Researcher: The target is an antibiotic biosynthesis monooxygenase from Streptosporangiales: MAATLMRIWRGWTRRSDADAYETYLLRTGLVGYTGVEGNRGVHMTRRDVGDNTEFCLVSLWDSWGAVRSFAGEDPALAVFYPEDDRFLVDRELVVSHYTIFDST

The starting binder is a nanobody, numbered sequentially along its chain: EVQLVESGGGVVQPGGSLRLSCAASGSISSAYYLAWYRQAPGKQRELVALISSDGSTYSADSVKGRFTISRVNAKDTVYLQMNSLRPEDTALYYCYMVDYEDGKRRYYWGQGTLVTVSS

In silico complex, binder last:
């Protein structure tokens, strides 16, 4: 099935914590995405911005139902785990969704 | 199972203030989100204000500078201070909680408290 929705979340760590957070995302966050029926993948990306590292997670979904299985009843709210508080110096609490009208 | 009970709603004139309370039947110390939503007649439920586990807050543009969310974990209570109330703030206000318990996320809604802003 082709994805119909894109979900984007951004968060920031200190540059010194970025590698540890990346490892944490691969162990914990990735499983949270790929374990949900209707998830069609996630791109976990990072870039340095001044003294911080910006993480941008772009996930792909079949339906709003699939997004709600991941994010809960209000899909606009970001999903966090306990250890996120130890790493993130800033984070988006309300996230963006886009309808995919074409992909190649 | 946590129950959320809102109180503090009522009728108030434009420009007035109200403080809504949401009492939880269990601990809110592990809650990832505590929030207030509102639903006016004929409209969709909308997020008004949100407080996360790290103390970060969000407020909808329509209420920024007028409404303040806060939490007091020792009382298992979340508050919404509403100042400079306008007729368009008339709605049923709901308390919302998301926590992470036993490896699972759980979602809780209150029953709502009615706020009417009228001259």
């Amino acid at each position: 099935m082709a994805a119909t929705l894109m979900r984007i979340w951004r968060g920031w760590t200190r540059r010194s914590d970025a590698d540890a957070y990346e490892t944490y995302l691969l162990r914990t966050g990735l499983v949270g995405y790929t374990g949900v029926e209707g998830n069609r993948g996630v791109h976990m990306t990072r870039r340095d911005v001044g003294d911080n590292t910006e993480f941008c997670l772009v996930s792909l979904w079949d339906s709003w139902g699939a997004v709600r299985s991941f994010a809960g009843e209000d899909p606009a709210l970001a999903v966090f785990y306990p250890e996120d508080d130890r790493f993130l110096v800033d984070r988006e609490l309300v996230v963006s969704h886009y309808t995919i009208f074409d992909s190649t | 199972e946590v129950q959320l009970v809102e109180s503090g709603g009522g009728v108030v004139q434009p420009g007035g203030s109200l403080r809504l309370s949401c009492a939880a039947s269990g601990s809110i110390s592990s809650a990832y989100y505590l929030a207030w939503y509102r639903q006016a007649p004929g409209k969709q439920r909308e997020l008004v204000a949100l407080i996360s586990s790290d103390g970060s807050t969000y407020s909808a543009d329509s209420v920024k500078g007028r409404f303040t969310i806060s939490r007091v974990n020792a009382k298992d209570t979340v508050y919404l201070q509403m100042n400079s109330l306008r007729p368009e703030d008339t709605a049923l206000y709901y308390c919302y909680m998301v926590d992470y318990e036993d490896g699972k996320r759980r979602y809780y809604w209150g029953q709502g408290t009615l706020v009417t802003v009228s001259s």

Where does it sit?

Modeller: Mostly on the target's loops, across G72 to D74, L77 to Y81, L93 and V94, with helical P82 and D85 and strand residue R91 alongside. All structures and effects on binding here are inferred by computation, not observed. Each mutant is compared with the parent sequence, the best design up to that point.

Researcher: What happens with Y96R and R105S together in the binder's CDR3?

Modeller: Y96 grazes the target's E73 and L77, while R105 lies against V79 and Y81 and hydrogen-bonds to the F80 backbone. Predicted affinity decreases sharply. No reliable binding arrangement emerges. Serine is probably too short to replace arginine's contacts, but this pair cannot separate the two changes.

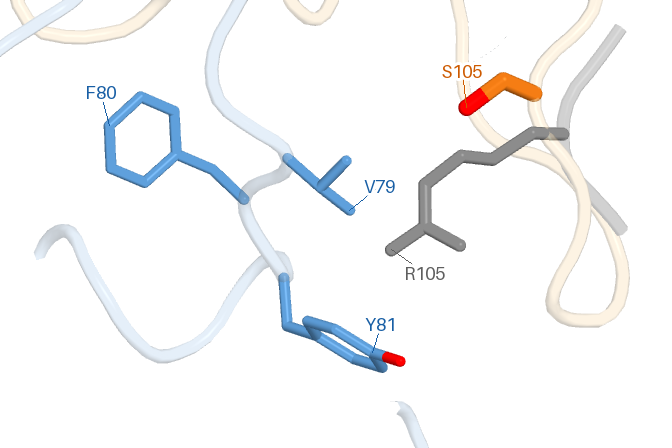
R105S near the target's V79, F80 and Y81, with the old side chain gray, the new one orange and target residues blue. In every panel, a dashed line is a polar contact in that particular model; the discussion ignores those that don't recur across predictions.

Researcher: And Y58N in CDR2?

Modeller: Y58 rests on the target's V94. Predicted affinity is essentially unchanged. Asparagine touches both L93 and V94, so an aromatic ring seems dispensable here. The parent sequence stays.

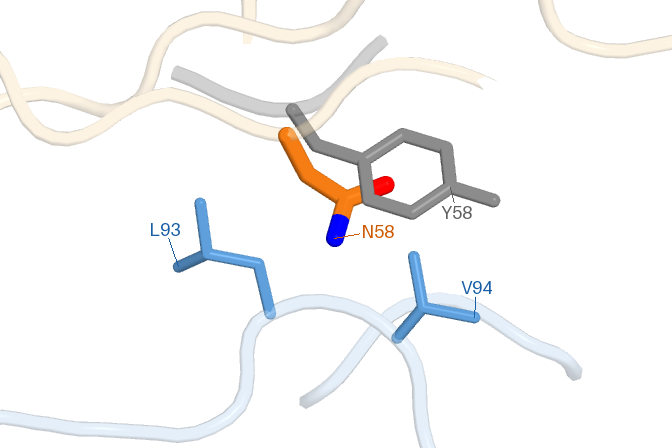
Y58N beside the target's L93 and V94.

Researcher: What about its neighbour, T57N?

Modeller: T57 only brushes the target's L93. The change leaves predicted affinity about level and is not kept. Asparagine is just as peripheral, and a new hydrogen bond from the binder's Y32 to the F80 backbone brings no evident benefit.

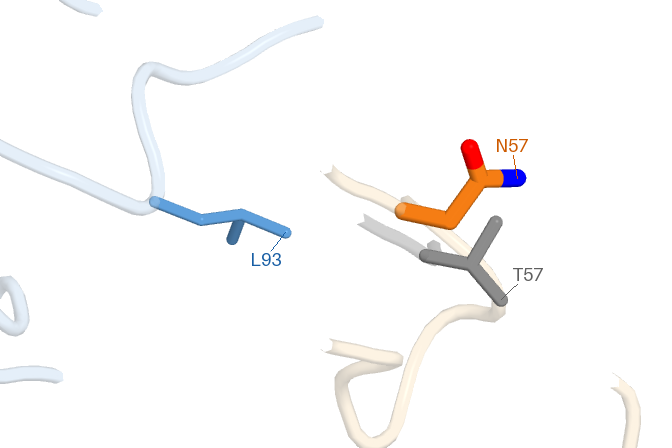
T57N near the target's L93.

Researcher: How does D54A with R105I fare?

Modeller: D54 in CDR2 forms a salt bridge with the target's R91, though it is also near the like-charged D85. R105 holds the V79 to Y81 stretch. There is a large decrease in predicted affinity, and the complex becomes uncertain. Neither new side chain can form a salt bridge or hydrogen bond, so either loss could matter.

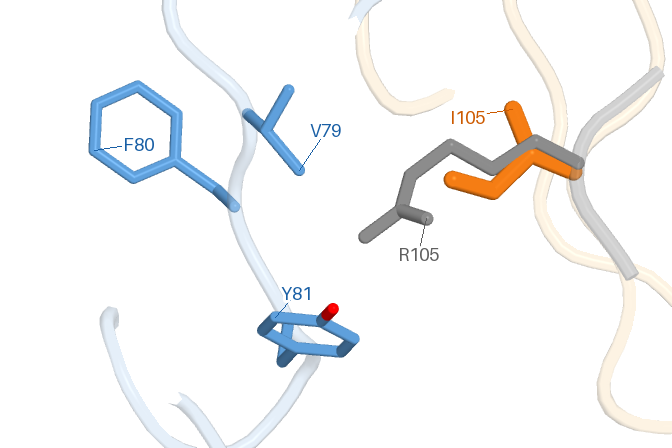
R105I laid onto the earlier design's pose, by the target's V79, F80 and Y81.

Researcher: What does Y58M do?

Modeller: It replaces the ring lying on the target's V94 with a flexible nonpolar chain. Predicted affinity decreases, with no dependable placement of the binder. Since asparagine is tolerated, hydrophobicity alone seems insufficient, and a polar group may help at this spot.

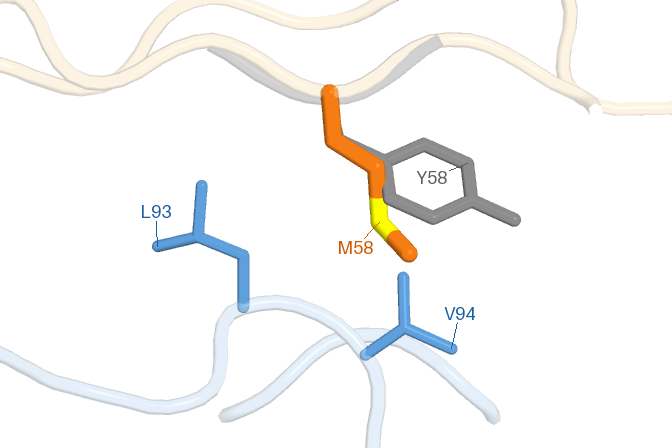
Y58M beside the target's L93 and V94.

Researcher: And S52T, also in CDR2?

Modeller: S52 sits against the target's L93. With threonine, predicted affinity decreases. The binding geometry is unresolved, but the extra methyl branch may crowd a close contact.

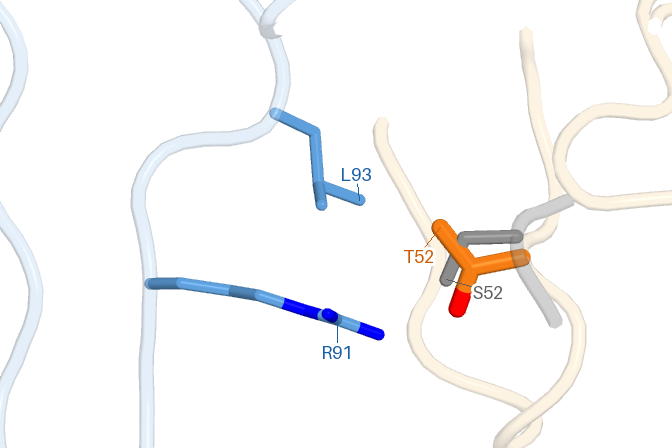
S52T near the target's R91 and L93.

Researcher: What about Y96R alone?

Modeller: The tyrosine makes only glancing contact with the target's E73 and L77. Predicted affinity decreases, though less than when R105S accompanies it, suggesting that R105S adds its own cost. No trustworthy complex results. Such light contacts explain little, though the ring may support the binder's own structure.

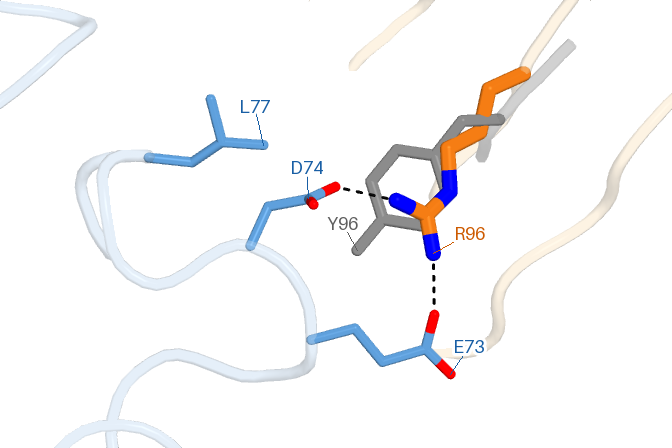
Y96R near the target's E73, D74 and L77.

Researcher: How about S52A?

Modeller: This removes the hydroxyl from the serine touching the target's L93. Predicted affinity increases, and the mutant becomes the parent sequence. Alanine keeps that contact. A small nonpolar group probably suits the leucine, whereas threonine adds bulk and retains the hydroxyl.

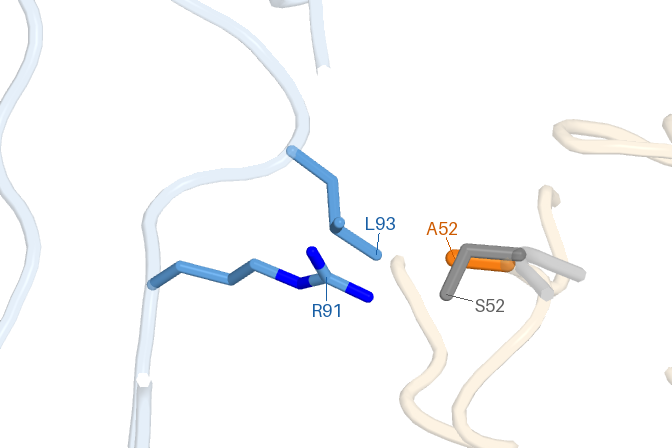
S52A near the target's R91 and L93.

Researcher: On that background, what do D54G and Y107L do?

Modeller: D54 lies against the target's R91 and pairs with its charge, near D85. Y107 in CDR3 covers the target's G72. Predicted affinity decreases steeply, and the binder has no well-defined position. Losing the salt bridge or the flat ring over glycine could each be responsible.

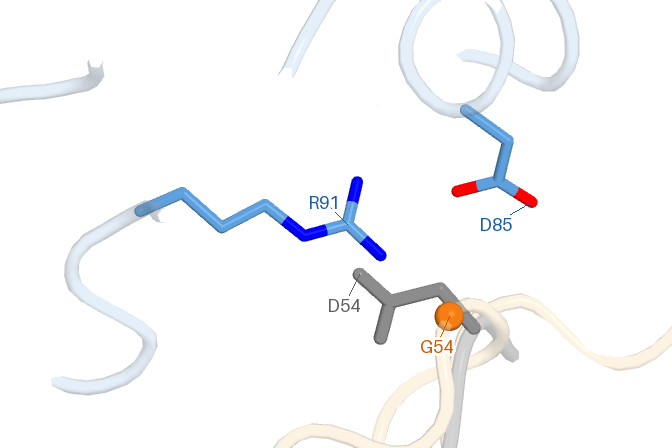
D54G near the target's D85 and R91.

Researcher: What about Y32K in CDR1?

Modeller: In this parent sequence, Y32 leans on the target's F80. The mutant shows a large decrease in predicted affinity. Its placement is unreliable, but a flexible, charged lysine is plausibly a poor substitute for a ring against this nonpolar surface.

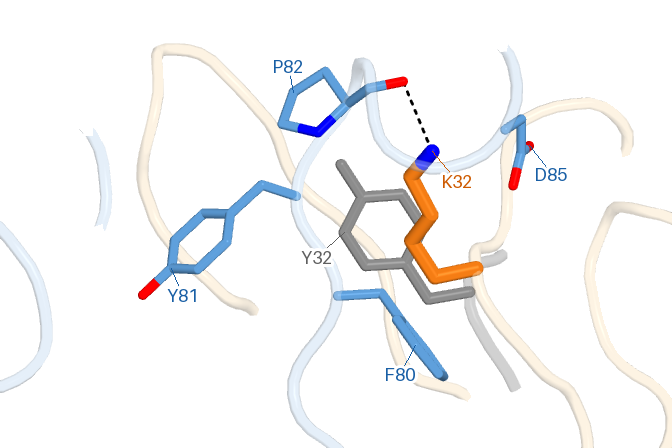
Y32K by the target's F80, Y81, P82 and D85.

Researcher: And Y33H together with R106Y?

Modeller: Y33 in CDR1 contacts the target's L77, A78 and F80 and hydrogen-bonds to the A78 backbone. R106 in CDR3 has no lasting target contact. Predicted affinity increases, so both changes enter the parent sequence. Histidine keeps the hydrogen bond and the L77 and F80 contacts, while Y106 has no steady partner either. The binder's Y96 gains packing on L77, and R105 on V79 and Y81, relative to the previous parent. The smaller ring may let neighbours settle closer, but neither change can be credited alone.

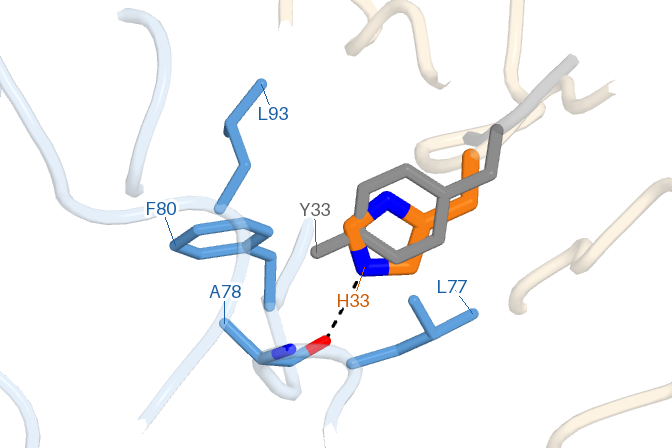
Y33H among the target's L77, A78, F80 and L93.

Researcher: What does D99T do in CDR3?

Modeller: D99 makes no consistent contact with the target. Predicted affinity increases, and the change is carried forward. Threonine makes none either, and the binder's R105 loses its contact with Y81, so the contacts do not explain the gain. An effect on loop shape or charge is possible.

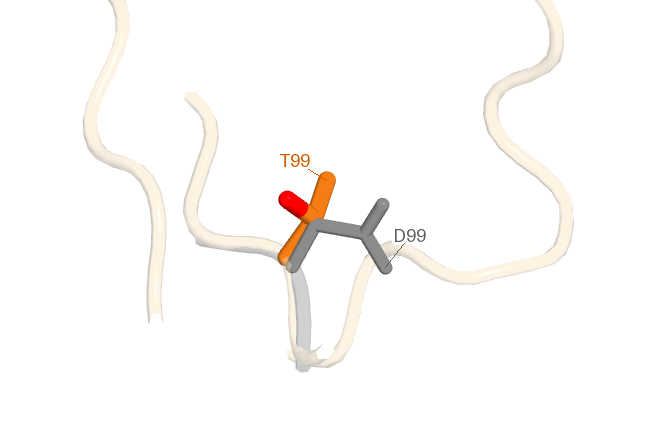
D99T, with no target residue close enough to be drawn.

Researcher: How does Y32F compare?

Modeller: Y32 now rests on the target's P82. Removing its hydroxyl decreases predicted affinity. Phenylalanine touches F80, Y81 and P82, so broader contact is no guarantee of improvement. Taken with lysine, this suggests that both ring and hydroxyl matter, though the hydroxyl's role is unclear.

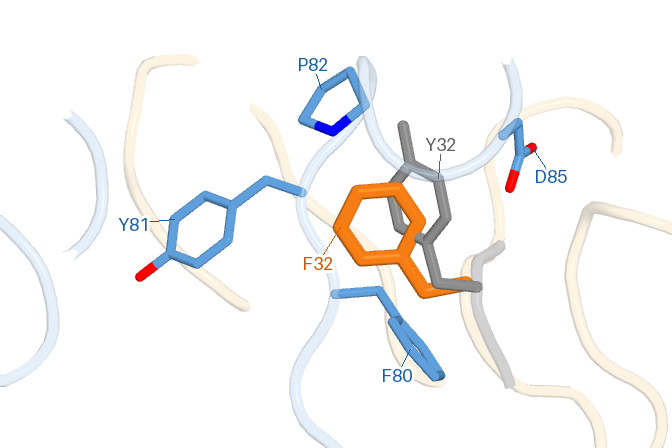
Y32F by the target's F80, Y81, P82 and D85.

Researcher: And S53H in CDR2?

Modeller: S53 hydrogen-bonds to the target's D85. Predicted affinity decreases. Histidine preserves that bond, and the binder's R105 regains Y81, so the contacts offer no explanation. The larger side chain may fit less comfortably.

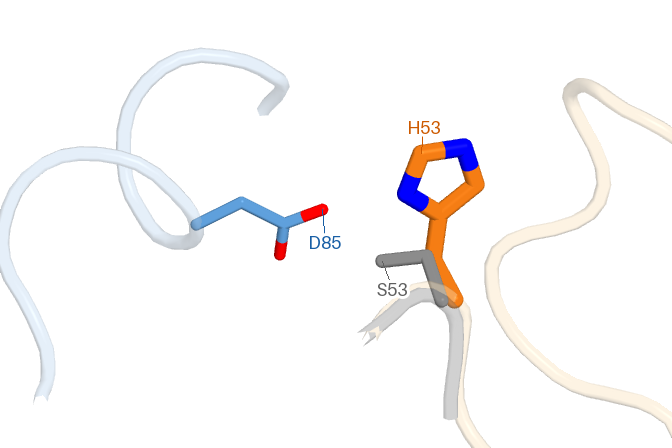
S53H beside the target's D85.

Researcher: What about Y100W?

Modeller: Y100 in CDR3 lies over the target's Y81 and P82. Predicted affinity holds roughly steady. Tryptophan covers the same residues, so either aromatic seems adequate, and the parent sequence keeps tyrosine.

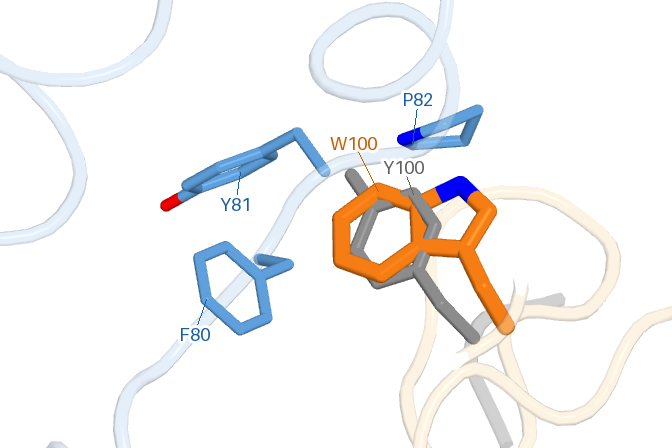
Y100W near the target's F80, Y81 and P82.

Researcher: And Y58L with Y107P?

Modeller: Y58 now spans the target's L93 and V94, and Y107 covers G72. Together the changes decrease predicted affinity greatly, leaving no credible complex. Leucine lacks a polar group, as methionine does, while proline removes an aromatic ring and may distort CDR3. Their shares cannot be separated.

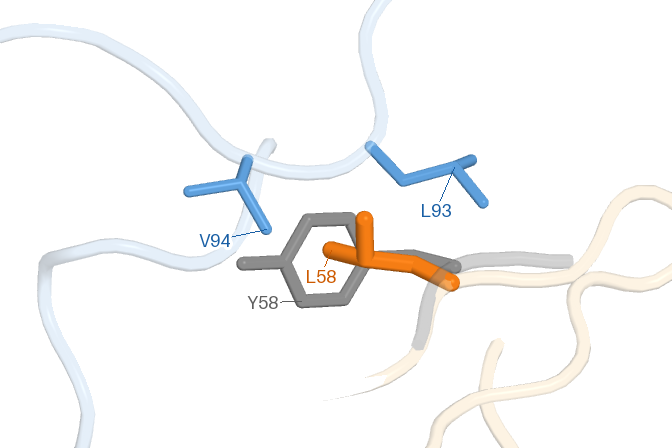
Y58L beside the target's L93 and V94.

Researcher: Which design is best overall?

Modeller: The one carrying Y33H, S52A, D99T and R106Y. Its predicted affinity is far above the start's, and its interface is modelled with confidence: EVQLVESGGGVVQPGGSLRLSCAASGSISSAYHLAWYRQAPGKQRELVALIASDGSTYSADSVKGRFTISRVNAKDTVYLQMNSLRPEDTALYYCYMVTYEDGKRYYYWGQGTLVTVSS

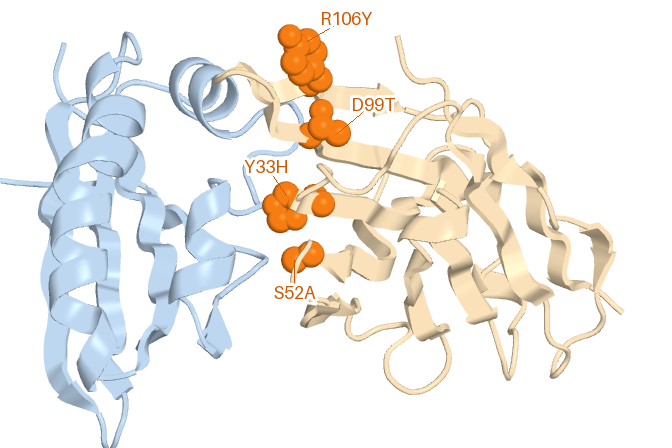
The final complex, with the target pale blue, the binder pale orange and side chains that differ from the start as orange spheres.

Researcher: So what does this target want from a binder?

Modeller: The predictions favor rings along the target's L77 to P82 stretch: tyrosine at binder positions 32 and 96, and tyrosine or tryptophan at 100. The binder's H33 and R105 add hydrogen bonds to that stretch's backbone. Against the target's L93 and V94, they favor small, nonpolar alanine at 52, beside the binder's L50, and tyrosine or asparagine at 58.

Around these contacts, the modelled binder pairs S53 with the target's D85, D54 with R91, and framework Y37 and W109 with D74 and E73, while Y107 covers G72. Y37 and W109 are untested. D54, R105 and Y107 are changed only in pairs, but every such mutant loses much predicted affinity, so keeping them is prudent.

Away from direct contact, the predictions favor threonine at 99, and tyrosine at 106 in combination with H33. They argue against lysine or phenylalanine at 32, threonine at 52, histidine at 53, methionine at 58 and arginine at 96.